How do you grip a surface that offers so few polar handles? This site, on an SCP2 domain-containing protein from leotiomyceta, was mostly helical and rich in alanine and methionine, with scattered acids and amides. The binder facing that problem was a nanobody. Its structures with the target, and every effect on binding you will meet here, came from computation rather than measurement.

The target was this: MSVASDKFPASAVFDALNSILSDPETKKDAMKTGKGVYAFTLKNSAGETESWHIDLMEKGQVGKGLGNKPNVTLAMNDEDLAAMAMGQANAQKLFMSGKLKIKGDIMRATKLDGIMKKAQSKANL

The nanobody began as this: QLQLVESGGGLVQAGGSMRLSCAASRNLRSYVPGWHRQAPGKQRELVAKIFAGVSYYADSVKGRFTISRDNTKNTVYLQMNSLKVEDTAVYYCAAYLTFAAFGYWGQGTQVTVSS

In silico complex, binder last:
């Protein structure tokens, strides 16, 4: 059940996140730590936008769209998300340069990276 | 779950070209595939990786090597041009889910560059 869009190549990250969250222990830990709805809006090279969300409040999964009353919305270019996924861009640097725009609970957004790294580490064991 | 098989290695003269292929047992769309290499007596090092149309290269290979992928064939390529003796190594295909450490590795293919 893919949520990725071919018009937004980096949206494949959301399928990867769903795969990681399909592990029951990983989902439980992520929901306990994350407790919230995190929305992402990507802009592609054609200027089009689409949104995805990570629901760490109720469902423990990724879905299309902004989700139900997101605590924080992160907006960026598709290629910047791709660079972040490869470890070639830093979320903090993108935020300071204006390439990553954050609306809502900024404190929650600054912790998301750590939450995802812990979840990925456990899934790899 | 994910199996990676390299091919295309062998002996080549310095200044020559070679293309390595990495066949995956399933779709790599959500993975970051890449190539690593290990020369005798040295640590394994990243050569290149690609995701969502964005590529990264080690400084030692920039301008000479090109990574590409064909998702319809579940295959990743490394085109190596202007080869040097220093490029002699076992080349490994690797892939990981995004944001993770490398999770899956192939068995490697030998590339030997002779002067």
């Amino acid at each position: 059940m893919s949520v990725a869009s071919d018009k937004f190549p980096a949206s494949a990250v959301f399928d990867a996140l769903n795969s990681i969250l399909s592990d029951p222990e990983t989902k439980k830990d992520a929901m306990k730590t994350g407790k919230g709805v995190y929305a992402f809006t990507l802009k592609n090279s054609a200027g089009e936008t689409e949104s995805w969300h990570i629901d760490l409040m109720e469902k423990g999964q990724v879905g299309k769209g902004l989700g139900n009353k997101p605590n924080v919305t992160l907006a960026m270019n598709d290629e910047d998300l791709a660079a972040m996924a490869m470890g070639q861009a830093n979320a903090q640097k993108l935020f300071m340069s204006g390439k990553l725009k954050i609306k809502g609970d900024i404190m929650r957004a600054t912790k998301l990276d750590g939450i995802m790294k812990k979840a990925q580490s456990k899934a790899n064991l | 779950q994910l199996q990676l098989v390299e091919s295309g290695g062998g002996l080549v003269q310095a200044g020559g070209s070679m293309r390595l292929s990495c066949a995956a047992s399933r779709n790599l769309r959500s993975y970051v595939p890449g190539w690593h290499r290990q020369a005798p007596g040295k640590q394994r090092e990243l050569v290149a990786k690609i995701f969502a149309g964005v590529s990264y290269y080690a400084d030692s290979v920039k301008g000479r090597f090109t990574i590409s992928r064909d998702n319809t064939k579940n295959t990743v390529y490394l085109q190596m041009n202007s080869l040097k003796v220093e490029d002699t190594a076992v080349y490994y295909c690797a892939a990981y889910l995004t944001f993770a450490a490398f999770g899956y590795w192939g068995q490697g293919t030998q590339v030997t560059v002779s002067s």

Numbering ran sequentially along each chain, without an antibody scheme. Each mutant of the nanobody was built on, and compared with, the best design so far, which I'll call the baseline.

We begin with F51M, which was predicted to bind far worse. In CDR2, the phenylalanine had rested against target A12, V13, A82, A85 and M86, bridging two helical stretches. With methionine, no reliable pose emerged. A flexible chain, though still hydrophobic, probably could not stand in for a broad, flat ring.

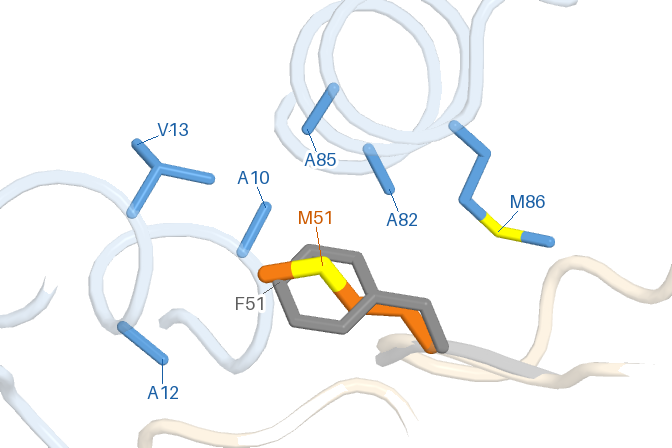
F51M is shown with the old side chain in gray, the new in orange, and target residues including V13, A85 and M86 in blue. The close-ups each come from a single predicted structure, whose polar contacts are dashed; only those that persist from model to model count as bonds in the text.

With V32W/K49V/I50L/F51Y, predicted binding was greatly reduced. All four original residues had touched target M86, I50 only faintly, and K49 had hydrogen-bonded to its backbone. The mutant could not be placed with confidence, and no single mutation could be blamed.

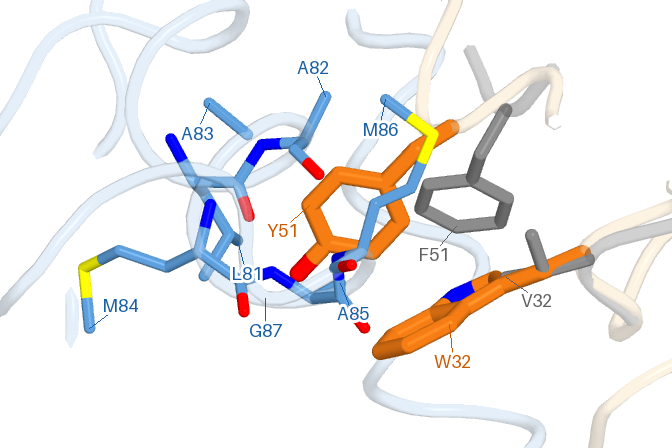
F51Y and V32W are laid onto the earlier pose beside target A82, A85 and M86.

A100K, in CDR3, was predicted to strengthen binding. The alanine had made a backbone hydrogen bond to target Q120, whereas the lysine packed against that residue, perhaps using the long hydrocarbon part of its side chain. Binder F51 also gained contact with target A10. This mutant became the baseline.

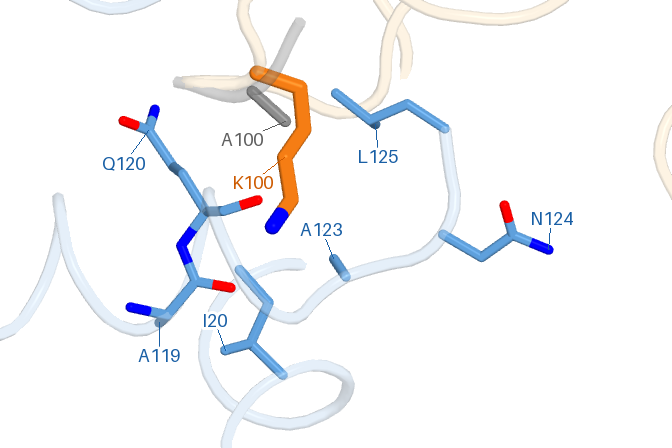
A100K appears with target Q120, A123 and N124.

G53R left predicted binding about the same. The CDR2 glycine had lacked a steady partner, while arginine reached target P9. Elsewhere, binder F99 traded target A85 for L17 and M116, and binder L97 lost target I20. Gains and losses may have cancelled, and the mutation was not kept.

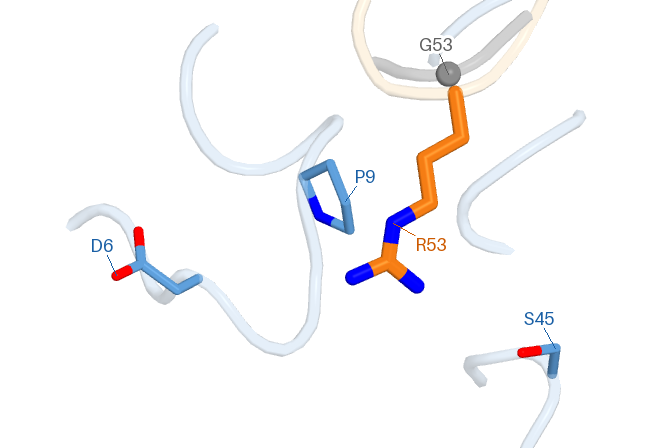
G53R appears with target D6 and P9.

In CDR1, R29N was expected to hurt binding. The arginine had formed a salt bridge with target D6, but the short, neutral asparagine only grazed target A12. Binder F51 and V54 lost some packing too, which suggested that the charge pair helped to seat the wider interface.

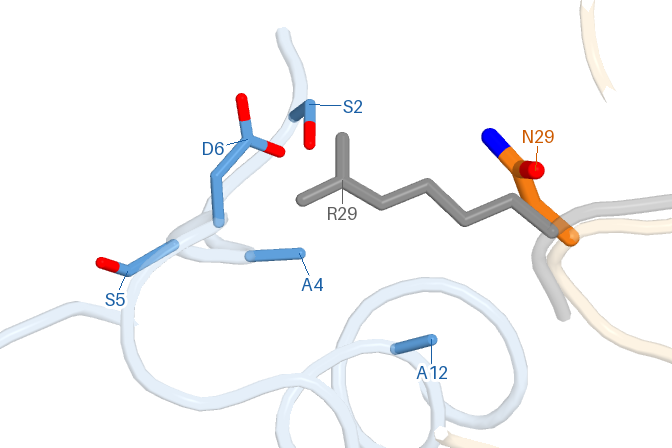
R29N is drawn with target A4, S5, D6 and A12.

F99M was predicted to bind worse. This CDR3 ring had lain against target V13, M84, A85 and Q120. Methionine kept the backbone hydrogen bond to Q120, but its side chain met target L17 and M116 instead. Those hydrophobic contacts apparently did not replace what the ring had covered.

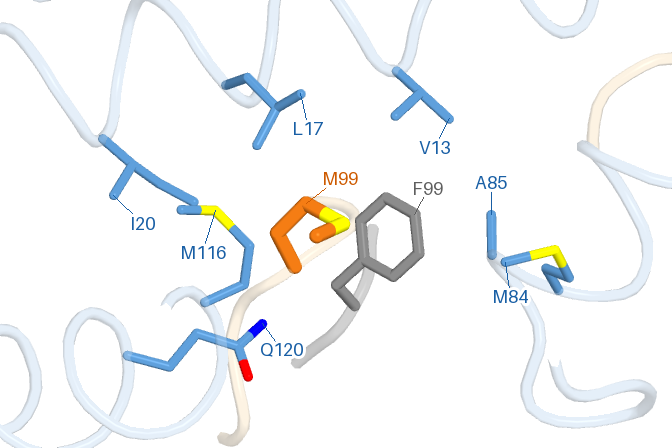
F99M sits among target V13, L17, A85, M116 and Q120.

After G103A, predicted binding was essentially unchanged. Neither residue made lasting contact with the target from this CDR3 position, so the added methyl group seemed to have little to offer. The baseline stayed as it was.

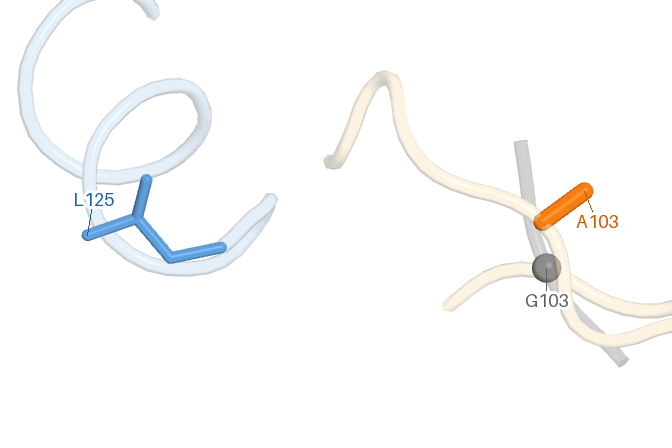
G103A is shown with target L125.

L97W, also in CDR3, was predicted to weaken binding. Tryptophan met the same target residues as leucine, A16 and I20, while binder F51 lost target A10. The extra bulk found no new partner and may have nudged the neighboring loop.

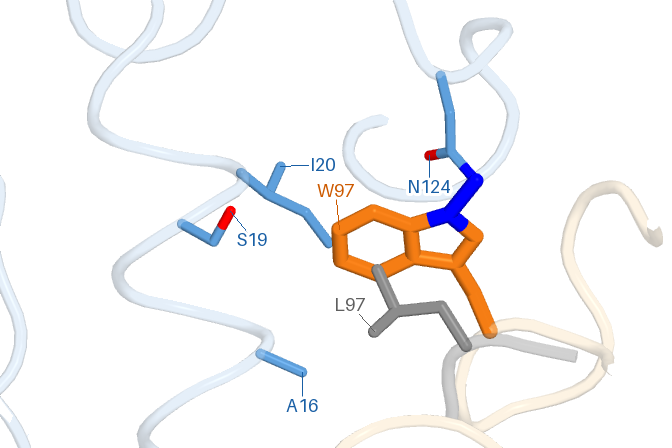
L97W appears with target A16, S19 and I20.

The combination A52W/T98I/K100M/F102L was predicted to bind much worse. Binder A52 had nestled against target P9 and A10, binder T98 against target V13 and A85, and binder K100 against target Q120. Binder F102 had hardly reached the target. The mutant gave no dependable pose, so its mutations could not be told apart.

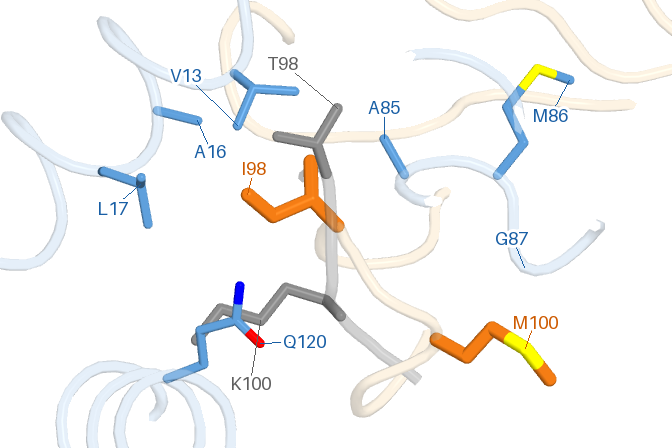
T98I and K100M are drawn with target V13, A85 and Q120.

I50P was expected to hurt binding badly. The isoleucine had only brushed target M86, so that contact hardly explained why no convincing complex formed. Proline, however, restricts the backbone and removes an amide hydrogen. It may have distorted the strand carrying binder K49 and F51 on either side.

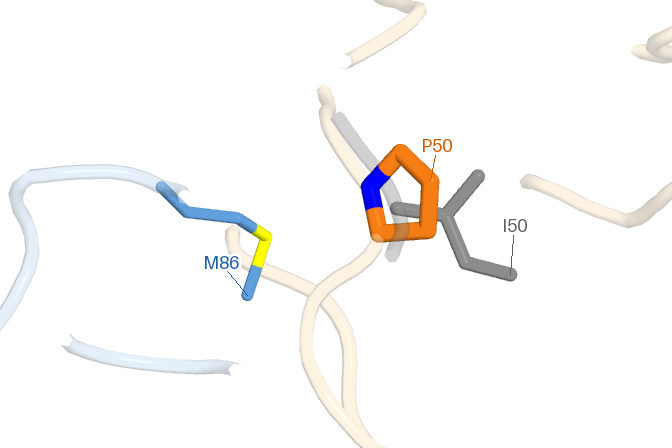
I50P is laid onto the earlier pose beside target M86.

With S30A/S55T/K100S/G103N, predicted binding was improved. In CDR1, A30 gave up the serine's hydrogen bond to the backbone of target A12 but stayed against target A16. In CDR2, T55 made a backbone hydrogen bond to target Q88, where serine had had no steady contact. In CDR3, S100 only skimmed target Q120, and N103 remained unengaged.

Binder F99 also picked up target M116, while binder V32, K49 and V54 each shed some packing. The new contacts may have outweighed the losses, but no one mutation could take the credit. All four went into the baseline.

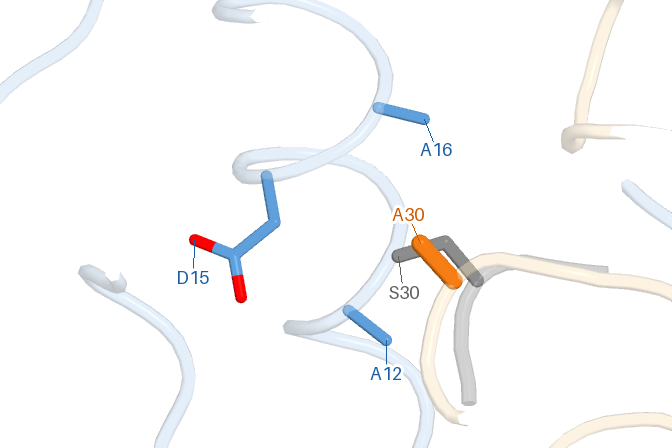
S30A appears with target A12, D15 and A16.

On this baseline, G53R made no real difference to predicted binding. Glycine had again had no regular partner, and arginine only just reached target P9. Its charge found no salt bridge, and glycine was retained.

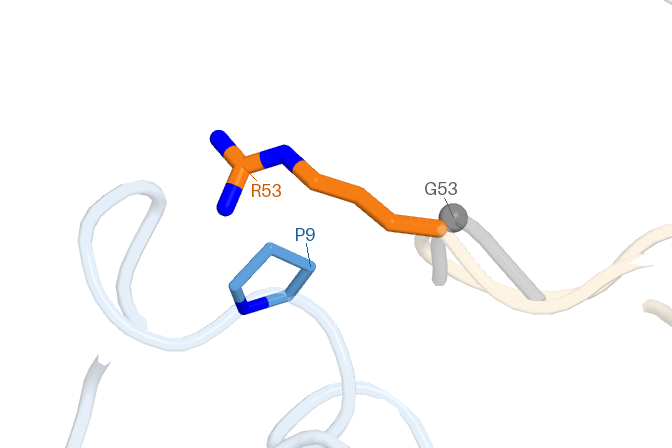
G53R is shown with target P9.

F51Y/V54Y/Y56N/F99Q was predicted to weaken binding greatly. Binder Y51 kept most of the ring's packing and added hydrogen bonds to the backbone of target A10 and V13. Binder Y54 exchanged target M86 for E79, and N56, like the tyrosine before it, stayed marginal. Binder Q99 lost the phenylalanine's close fit with target V13, A85 and M116, along with the backbone bond to target Q120. The causes were not separable, but notice that new hydrogen bonds did not rescue the mutant.

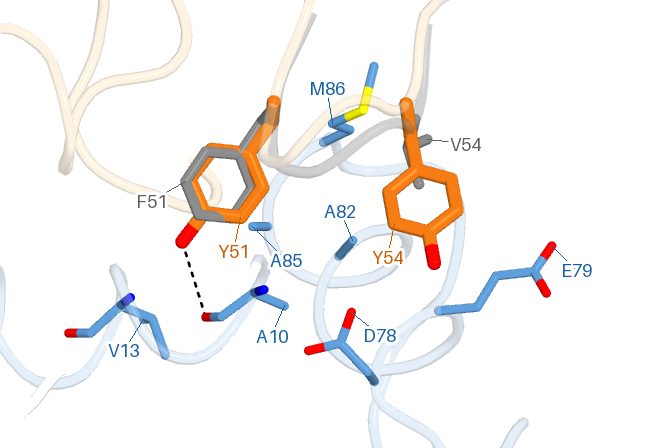
F51Y and V54Y are drawn with target A10, V13, E79, A82 and M86.

A101D reduced predicted binding. Neither residue held on to the target from this CDR3 position, yet binder V54 lost target M86 and binder F99 lost target M116. The effect was presumably indirect, with the new charge perhaps altering how the loop sat.

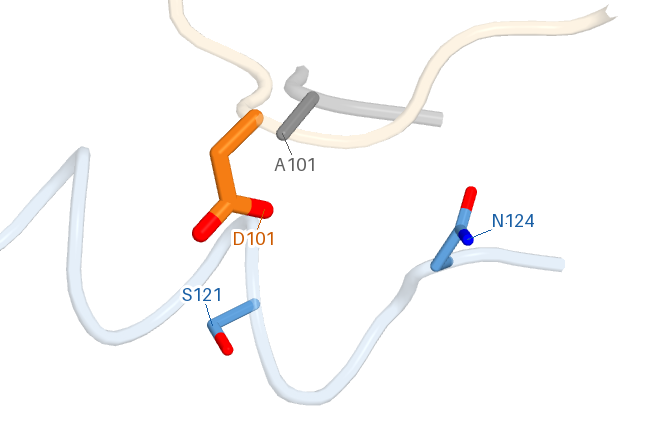
A101D appears with target S121 and N124.

A52W on its own was predicted to bind far worse. The alanine's methyl group had fitted against target P9 and A10, and with tryptophan no trustworthy pose remained. There was probably no room for an indole. This mutation could also have accounted for the earlier result with A52W/T98I/K100M/F102L, although the baseline then was different.

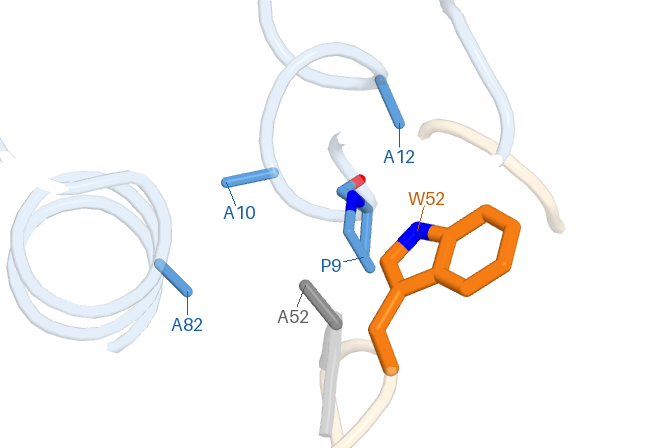
A52W sits beside target P9, A10, A12 and A82.

For R29I/I50V/F51I/F99Q, predicted binding fell steeply. The mutations removed the arginine that paired with target D6 and both rings that covered target V13 and A85, besides trimming the lightly engaged binder I50. The pose became uncertain. That fitted the single mutants at binder positions 29, 51 and 99, without showing each one's share.

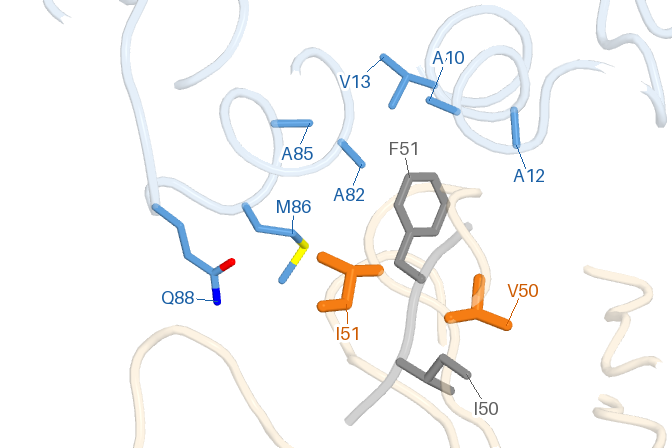
F51I and I50V are shown with target V13, A82, A85 and M86.

Y96S was predicted to bind better. The CDR3 tyrosine had made only glancing contact with target A85, and serine made no steady contact at all, so the contacts did not explain the gain. Removing a bulky ring may have let the loop settle. The mutation joined the baseline.

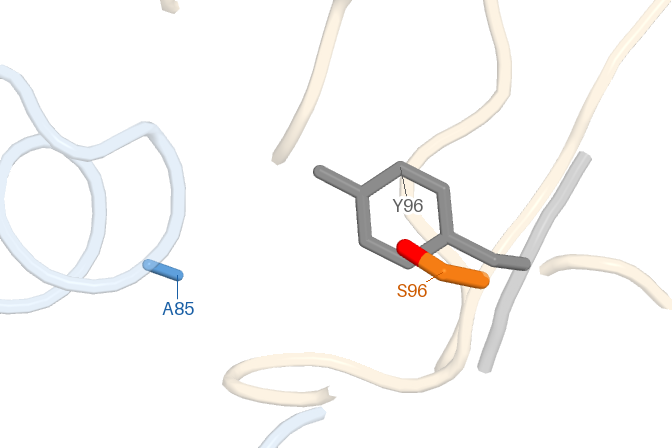
Y96S appears with target A85.

T98I was expected to hurt binding. Threonine had lain against target V13 and A85. Isoleucine kept A85 but left V13 for target L17 and I20, and the nanobody shifted on the site. Binder V32, Y56 and L97 gained packing, but binder R29 lost target A4 and its salt bridge to D6, and binder A30 lost target D15. The added packing seemingly cost too much in CDR1.

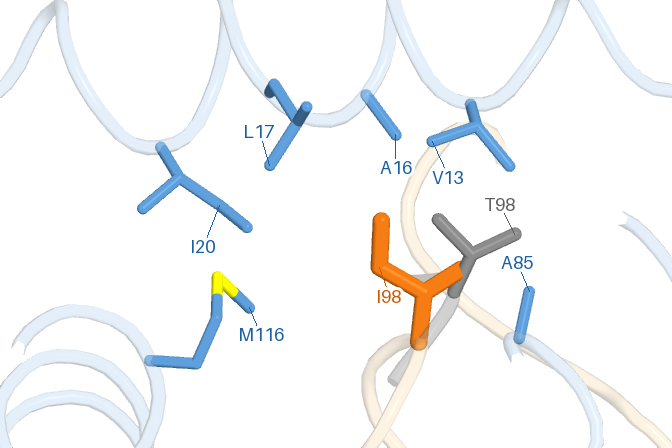
T98I is drawn with target V13, L17, I20 and A85.

V54L was predicted to weaken binding. Leucine kept the CDR2 valine's contacts with target A82 and M86 and added target A83. Nothing in those contacts explained the loss, though the longer side chain may have fitted less comfortably against the helix.

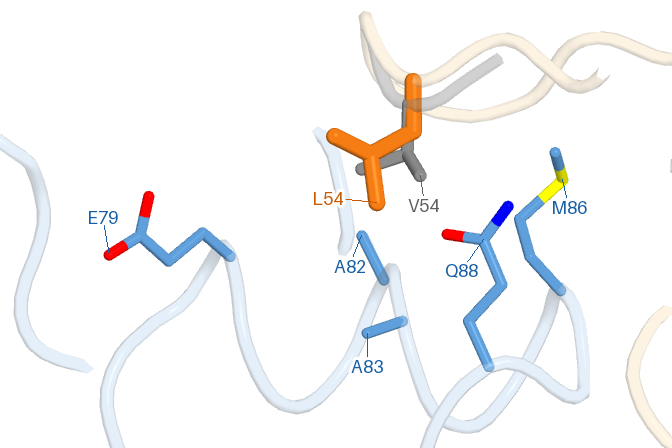
V54L appears with target A82, A83 and M86.

The best design, then, was the baseline reached with Y96S. It carried S30A/S55T/Y96S/A100S/G103N relative to the start and was predicted to bind far better, with a confidently modelled interface.

Its sequence was this: QLQLVESGGGLVQAGGSMRLSCAASRNLRAYVPGWHRQAPGKQRELVAKIFAGVTYYADSVKGRFTISRDNTKNTVYLQMNSLKVEDTAVYYCAASLTFSAFNYWGQGTQVTVSS

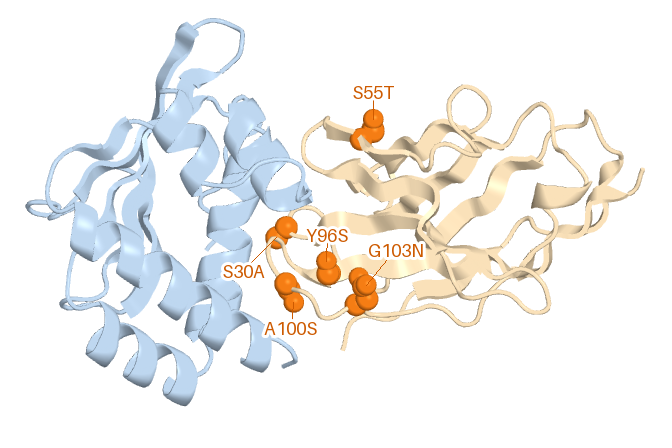
The whole final complex shows the target in pale blue and the binder in pale orange, with side chains that differ from the start as orange spheres.

So what did this target want from a binder? The predictions favored phenylalanines at binder positions 51 and 99, both covering target V13 and A85, together with an arginine at 29 to pair with target D6. Around them, they favored binder side chains of modest size: A52 against target P9 and A10, V54 against target A82 and M86, L97 against target A16, and T98 against target V13 and A85. Hydrogen bonds involving backbone completed the modelled interface, joining binder K49, T55 and F99 to target M86, Q88 and Q120, respectively. At the margin, serine was preferred to tyrosine at binder position 96.

The predictions argued against replacing either ring or the arginine, and against putting proline at binder position 50 or aspartate at 101. They also disfavored the larger hydrophobic residues tried at 52, 54, 97 and 98. On this alanine-rich surface, predicted binding favored a close fit over extra bulk.